# Tuning a minibinder against a bacterial four-helix bundle

A tryptophan marks one end of the binding site on this target, a bacterial four-helix bundle protein. From there the site follows a helix past a histidine and a glutamate, crosses a hydrophobic stretch and ends among positively charged side chains.

Target sequence: MNDKLVMTNQVQNPKVKRNYDLFDRTSKFGSEIIIFVKGIKENNINKSIINQLIRSATSIGANYMEADCAESKKDFIHKIGISKKEAKETTHWLHMLATAEPDEAEKCRKLWQEAHELTLIFSAIVKRKYN

Starting binder, 76 residues: DEEEELEADIEEMLELYSGKFPEYLEVKEKYEKGEISDEEALDEAEKIADSSDDEEEKKSAKQLIKLLREELKKFQ

This is the structural model for those sequences.
């Protein structure tokens, strides 16, 4: 039996990493946003929108990772709340980008769907009865 | 009220998914009319998710449904 791991197994085998579902999901979302906006030609109108979108989208996973390392339940809920706010903000910037770049609207809508789902997921986590 | 917020989240989930899977629209309408409970709405949503042939969308929907179901049980 091989006890060695290959990098592609970690990246391409989601069944092995079920205990990372939200970490993987938020990381994948941030990566998808980065790949998406790399394909858009920047101009005077969309530059600020693209920068804000990247910041908010990648912050979702960053704050989720901090929540995973929280030392108290209150700190955990606080960090999840930040991830929720960043996901909600990301829906806004995707709407703005779709307005600025109509040819990209369908891709924005798909990413908007995921950001909205993450918002609902984090909302549910924040509302759990810990106290 | 926390249960009212949960009910709003269930409605929002059903609305969000009805744009991709029209079967969710019927569940949403029943839920809004009070014809089914919170738990019944989540059960029906899970049945719709289980019938999907898109594995990524199935997994995504079931993750949210599971979290909402766990939140519901904390009020019981």
């Amino acid at each position: 039996m091989n006890d060695k791991l290959v990098m592609t197994n970690q990246v391409q085998n989601p069944k092995v990493k079920r205990n990372y579902d939200l970490f993987d999901r938020t990381s994948k979302f941030g990566s998808e946003i980065i790949i998406f906006v790399k394909g858009i030609k920047e101009n005077n109108i969309n530059k600020s929108i693209i920068n804000q979108l990247i910041r908010s989208a990648t912050s979702i996973g960053a704050n989720y990772m901090e929540a995973d390392c929280a030392e108290s339940k209150k700190d955990f809920i606080h960090k999840i709340g930040i991830s929720k706010k960043e996901a909600k903000e990301t829906t806004h910037w995707l709407h703005m980008l779709a307005t600025a770049e109509p040819d990209e609207a369908e891709k924005c809508r798909k990413l908007w769907q995921e950001a909205h789902e993450l918002t609902l997921i984090f909302s549910a986590i924040v509302k759990r009865k810990y106290n | 009220d926390e249960e009212e917020e949960l009910e709003a989240d269930i409605e929002e989930m059903l609305e969000l998914y009805s744009g991709k899977f029209p079967e969710y629209l019927e569940v949403k309408e029943k839920y809004e009319k009070g014809e089914i409970s919170d738990e019944e709405a989540l059960d029906e949503a899970e049945k719709i998710a289980d019938s999907s042939d898109d594995e990524e969308e199935k997994k995504s929907a079931k993750q949210l449904i599971k979290l909402l179901r766990e939140e519901l049980k904390k009020f019981q």

The binder meets the target with its first and fourth helices. Each round mutates the parent sequence, meaning the best binder so far. All structures and binding effects described here come from computation rather than experiment.

## Round 1: E2Y

Binder E2, early in helix 1, has no steady contact with the target. Should I worry that E2Y might wreck binding?

Prediction: Yes, binding is expected to worsen. The variant cannot be placed confidently on the target, and the contacts do not explain why.

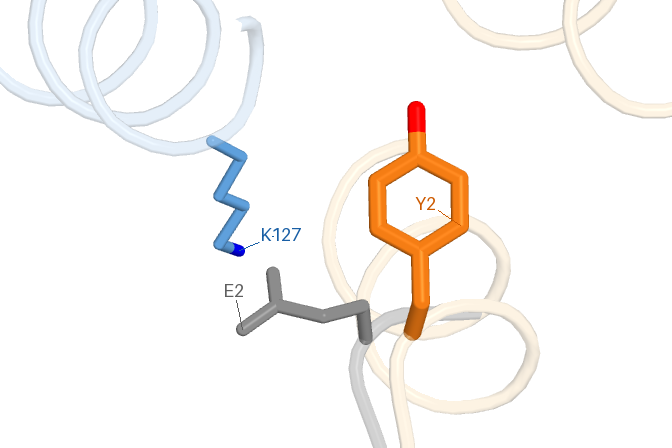
E2Y with target K127, showing the old side chain in gray, the new one in orange and the target in blue. Each close-up shows one of several predicted models, with close polar atoms joined by dashes; some don't hold up in repeat predictions, and the text doesn't count them.

## Round 2: Q63K

Binder Q63, in helix 4, rests against target L22 and I121 and hydrogen-bonds to R25. Would a Q63K variant lose grip?

Prediction: Yes, its modelled grip loosens, and its position becomes uncertain. Lysine probably brings repulsion to target R25, where glutamine offers a hydrogen bond.

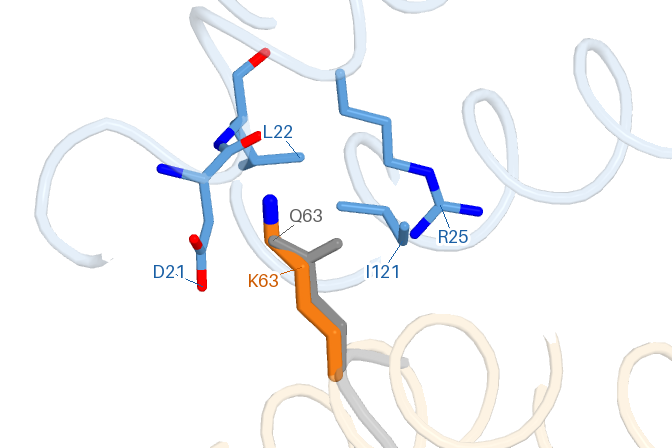
Q63K laid onto the parent's pose, with target D21, L22, R25 and I121.

## Round 3: L68T

Binder L68, in helix 4, only grazes target A124. True or false: would L68T outperform the parent sequence?

Prediction: False, it is expected to underperform. No reliable binding arrangement emerges. Threonine is more polar than leucine and less suited to helices, so it may unsettle the binder itself.

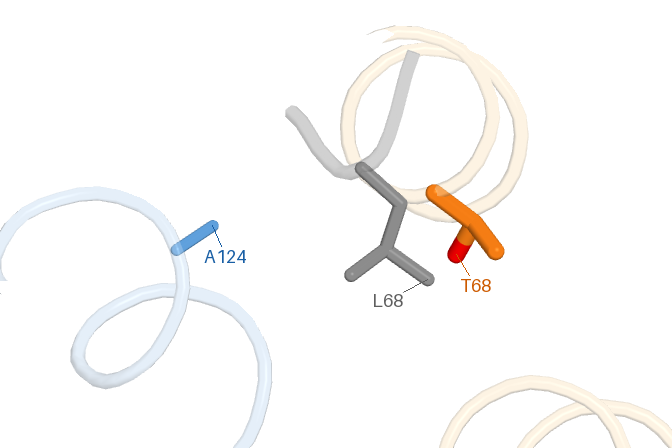
L68T with target A124.

## Round 4: M13L

Binder M13, in helix 1, brushes target L120. Does M13L cost us anything in binding?

Prediction: Yes, computed binding drops, and the docking is uncertain. So light a contact explains little, though branched leucine may fit less well than flexible methionine.

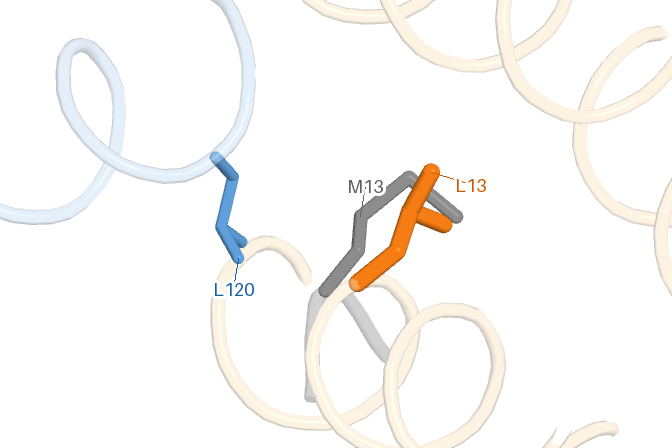
M13L with target L120.

## Round 5: L16N

Binder L16, in helix 1, nestles among target W112, Q113, H116 and E117. Is L16N expected to enhance or reduce affinity?

Prediction: It is expected to reduce it. The variant finds no convincing placement, probably because polar asparagine cannot replace leucine's hydrophobic packing beside the tryptophan.

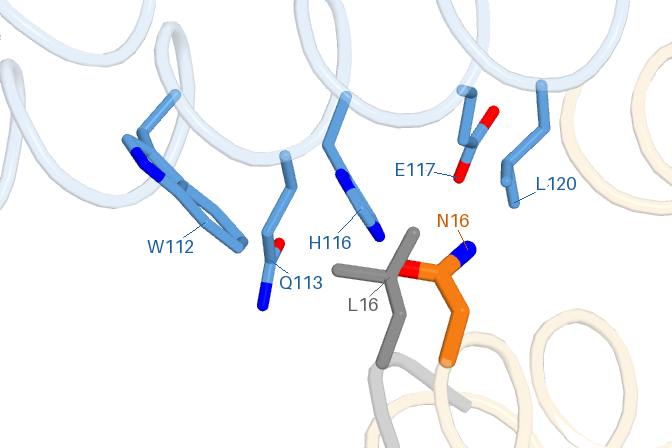
L16N with target W112, Q113, H116, E117 and L120.

## Round 6: D9W

Binder D9, in helix 1, hydrogen-bonds to target S123 and forms a salt bridge with K127. Is there reason to fear that D9W harms binding?

Prediction: Yes, predicted binding worsens, with no well-defined complex. Tryptophan cannot form the salt bridge, and its bulk may add to the problem.

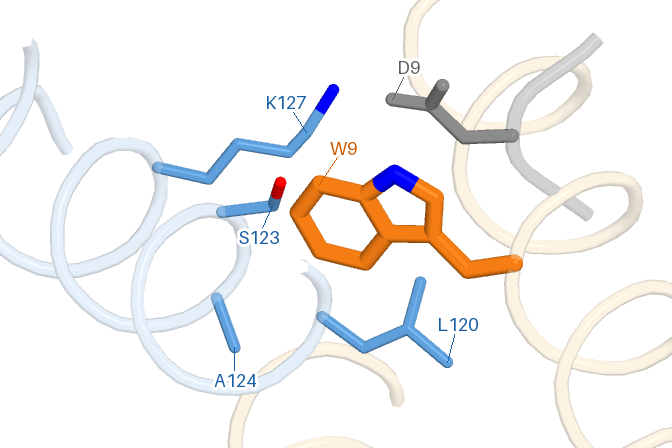
D9W with target L120, S123, A124 and K127.

## Round 7: L64F

Binder L64, in helix 4, lies against target L120 and I121. If L64F were made, would the binder's hold loosen?

Prediction: Yes, its hold is expected to loosen. The variant has no dependable orientation. Both side chains are hydrophobic, so the ring's size or shape is the likely obstacle.

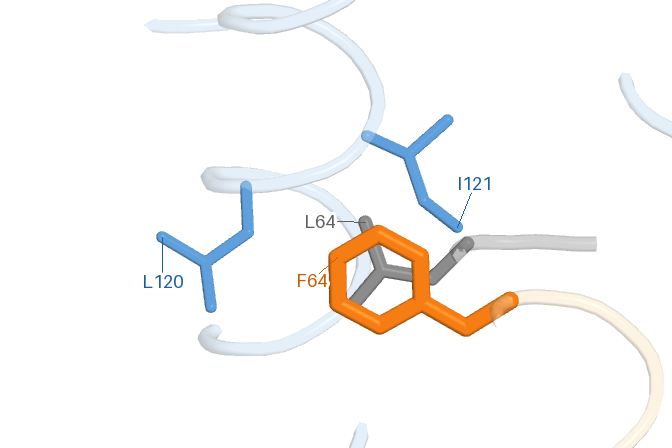
L64F with target L120 and I121.

## Round 8: Y17K

Binder Y17, in helix 1, leans on target E117 and hydrogen-bonds to it. True or false: would Y17K beat the parent sequence?

Prediction: False, it is predicted to bind less well, and where it sits is unclear. Lysine could in principle pair with glutamate, but that apparently does not replace tyrosine's ring and positioned hydroxyl.

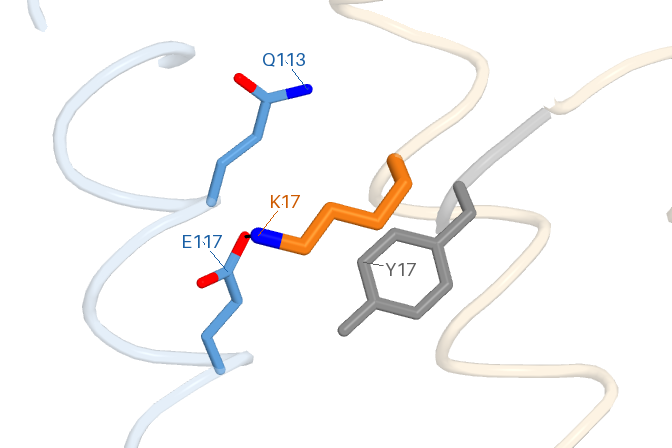
Y17K with target Q113 and E117.

## Round 9: E71Q+K74A

Late in helix 4, binder E71 touches target K127, while binder K74 lies against target R128 and K129. Does E71Q+K74A cost any binding?

Prediction: No, it gains predicted binding, and both mutations enter the parent sequence, unchanged until now. Binder Q71 meets target A124 and K127, binder A74 has no steady contact, and binder L67 gains packing against target A124. Removing a lysine from positive surroundings may relieve repulsion, but neither mutation can be credited alone.

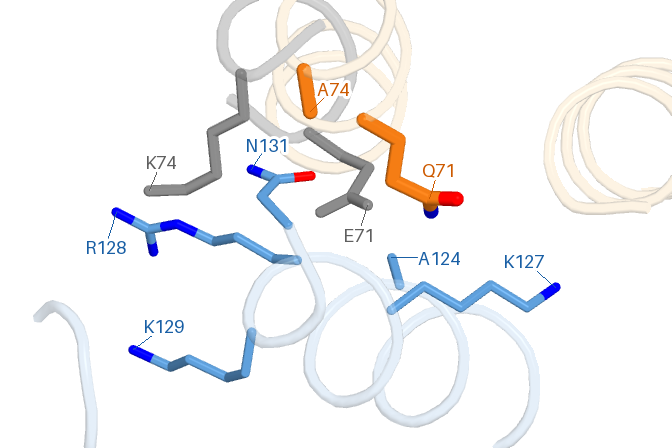
E71Q+K74A with target A124, K127, R128, K129 and N131.

## Round 10: F75L

Binder F75, near the end of helix 4, makes no lasting target contact. Should F75L raise or lower affinity?

Prediction: It is expected to raise it, and F75L is carried forward. Leucine makes no lasting contact either, so the interface offers no explanation.

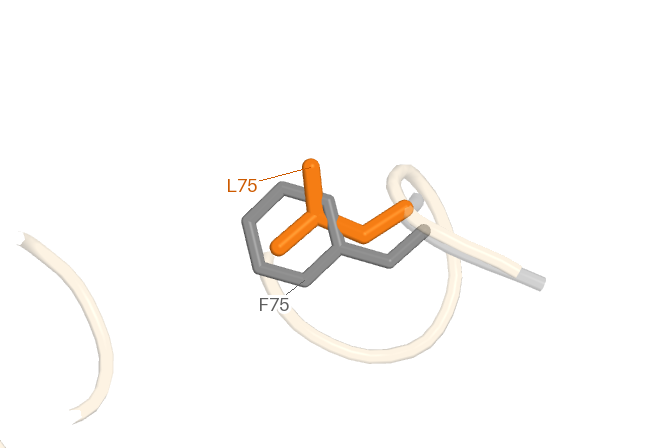
F75L, with no target residue close enough to draw.

## Round 11: E12I

In the current parent sequence, binder E12 of helix 1 rests on target L120. Should I be worried about E12I?

Prediction: Yes, binding is predicted to be far worse, with no trustworthy placement. A hydrophobic neighbor does not guarantee that a hydrophobic replacement fits. Isoleucine branches near the backbone and may lack the reach or polarity needed here.

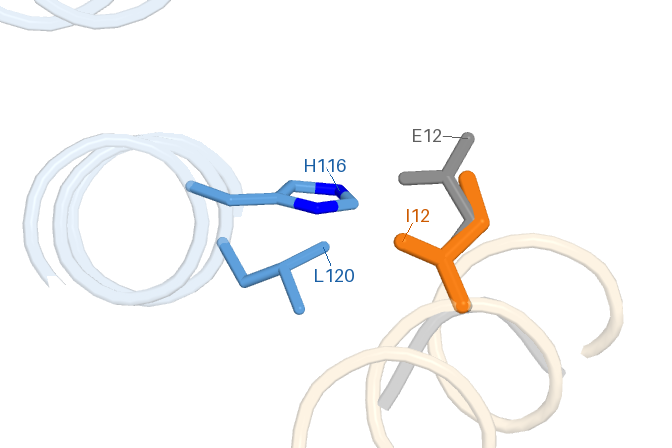
E12I laid onto the parent's pose, with target H116 and L120.

## Round 12: D9V+L68V

Binder D9 hydrogen-bonds to target S123 and pairs with K127, while binder L68 skims target A124. Would D9V+L68V lose grip?

Prediction: Yes, its modelled grip loosens greatly. Binder V9 touches target K127 without the polar bonds, and binder V68 still skims target A124. The binder shifts: its Q71 reaches target R128, but its E5 loses a salt bridge to target K127, and its S60 loses hydrogen bonds to target R25 and E117. These lost links probably matter, though the two mutations' effects cannot be separated.

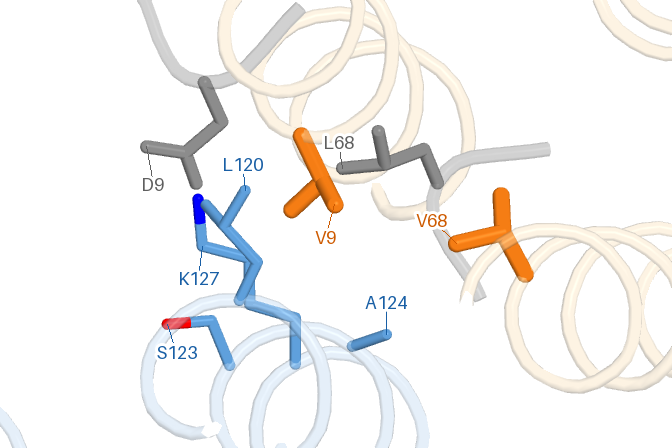
D9V+L68V with target L120, S123, A124 and K127.

## Round 13: E12V

Binder E12 sits against target L120. True or false: would E12V outperform the parent sequence?

Prediction: False, its computed binding falls far short. As with isoleucine, no clear docking emerges, which suggests that short, branched, nonpolar side chains suit this helical position poorly.

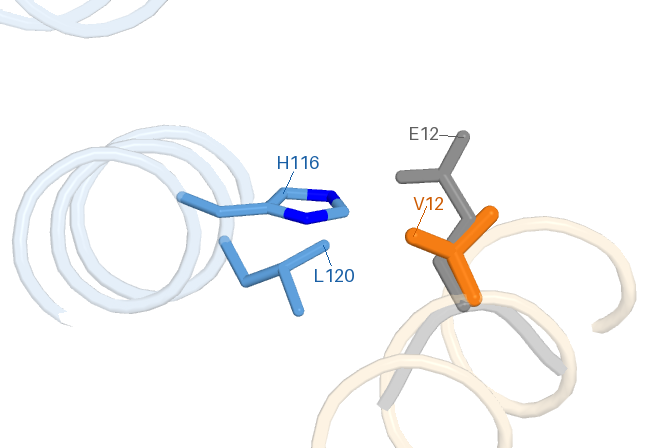
E12V laid onto the parent's pose, with target H116 and L120.

## Round 14: D9E+M13Q

In helix 1, binder D9 bonds to target S123 and K127, and binder M13 lightly touches target L120. Does D9E+M13Q carry a cost?

Prediction: Yes, a large loss of binding is predicted. Binder E9 keeps the hydrogen bond and salt bridge and also presses against target K127, while binder Q13 still brushes target L120. Elsewhere, binder Q63 gains packing with target I121, but binder E57 comes close to the similarly negative target E117. That repulsion, or the loss of methionine's hydrophobic bulk, may contribute, and neither mutation can be singled out.

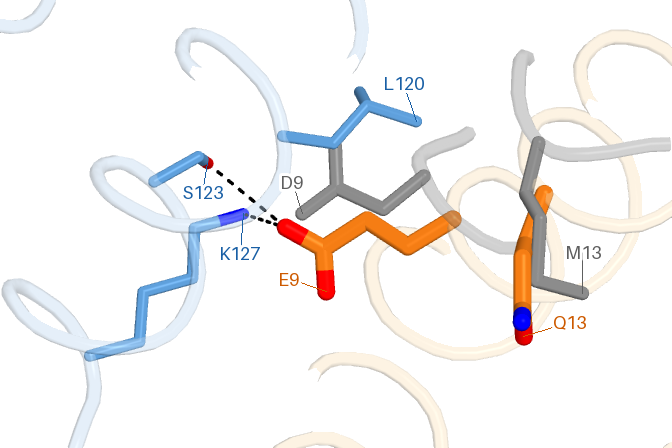
D9E+M13Q with target L120, S123 and K127.

## Round 15: Q63F

In the current parent sequence, binder Q63 only grazes target D21, L22, R25 and I121. Is Q63F expected to enhance or reduce affinity?

Prediction: It is expected to enhance it greatly, and Q63F joins the parent sequence. Binder F63 settles against target Y20, in a loop, and I121, in a helix. Burying a ring against these aromatic and aliphatic surfaces probably outweighs the accompanying loss of the salt bridge between binder E5 and target K127.

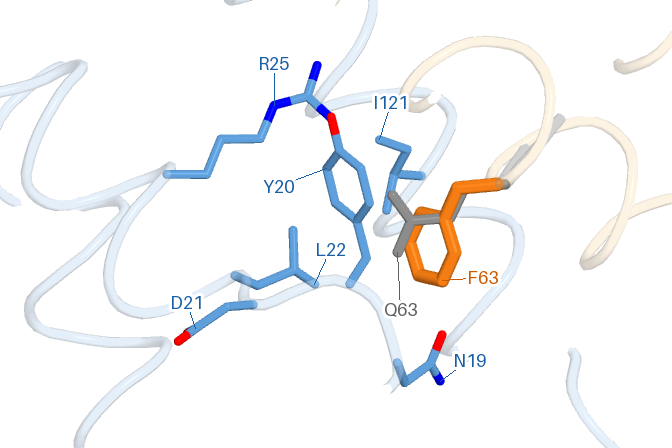
Q63F with target N19, Y20, D21, L22, R25 and I121.

## Round 16: D9N+L68I

Binder D9 now has just its salt bridge to target K127, and binder L68 has no steady target contact. Should I fear that D9N+L68I damages binding?

Prediction: Yes, binding is expected to worsen. Binder N9 hydrogen-bonds to target S123 but cannot form the salt bridge, and binder I68 grazes target A124. Binder E5 regains its bridge to target K127 and binder E70 leans on target R128, yet binder E12 loses its hydrogen bond and packing with target H116. The losses seem to outweigh the gains, and either mutation could be responsible.

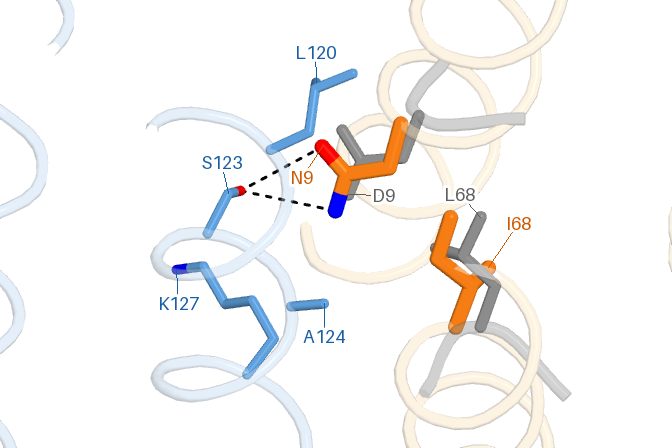
D9N+L68I with target L120, S123, A124 and K127.

## Which design comes out best?

The best design carries E71Q+K74A+F75L+Q63F and is predicted to bind far better than the starting binder.

Final sequence: DEEEELEADIEEMLELYSGKFPEYLEVKEKYEKGEISDEEALDEAEKIADSSDDEEEKKSAKFLIKLLREQLKALQ

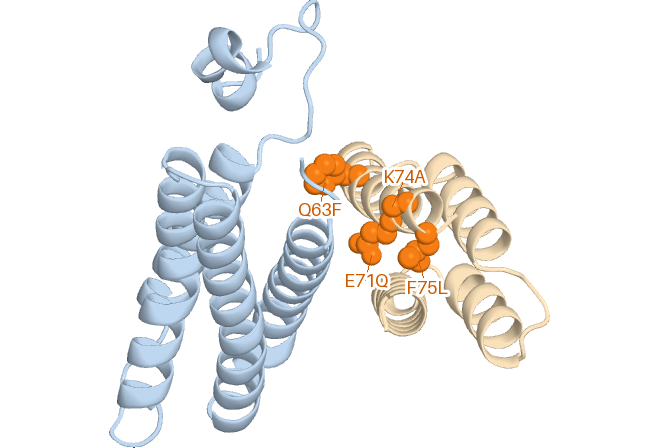
The final complex, with the target in pale blue, the binder in pale orange and the side chains that differ from the start as orange spheres.

## What does this target want from a binder?

On binder helix 1, the predictions favor an aspartate at 9 for target K127, a glutamate at 12 for target H116 and L120, a leucine at 16 beside target W112, and a tyrosine at 17 for target E117.

On helix 4, they favor a hydrophobic center: an aromatic ring at 63 against target Y20 and I121, and a leucine at 64 against target L120 and I121. Binder S60, L67 and E70, never mutated, add hydrogen bonds to target R25 and E117, packing with A124 and R128, and a salt bridge to R128, respectively. Near the target's positive end, the neutral binder residues Q71 and A74 are favored as a pair, touching target K127 and K129 in the final model.

The predictions argue against lysine at binder position 17 or 63, isoleucine or valine at 12, asparagine at 16 and phenylalanine at 64. Every variant that replaces binder D9, M13 or L68 also fares worse, although several change two positions at once. Even residues with little or no target contact deserve care, since changing them can move predicted binding in either direction.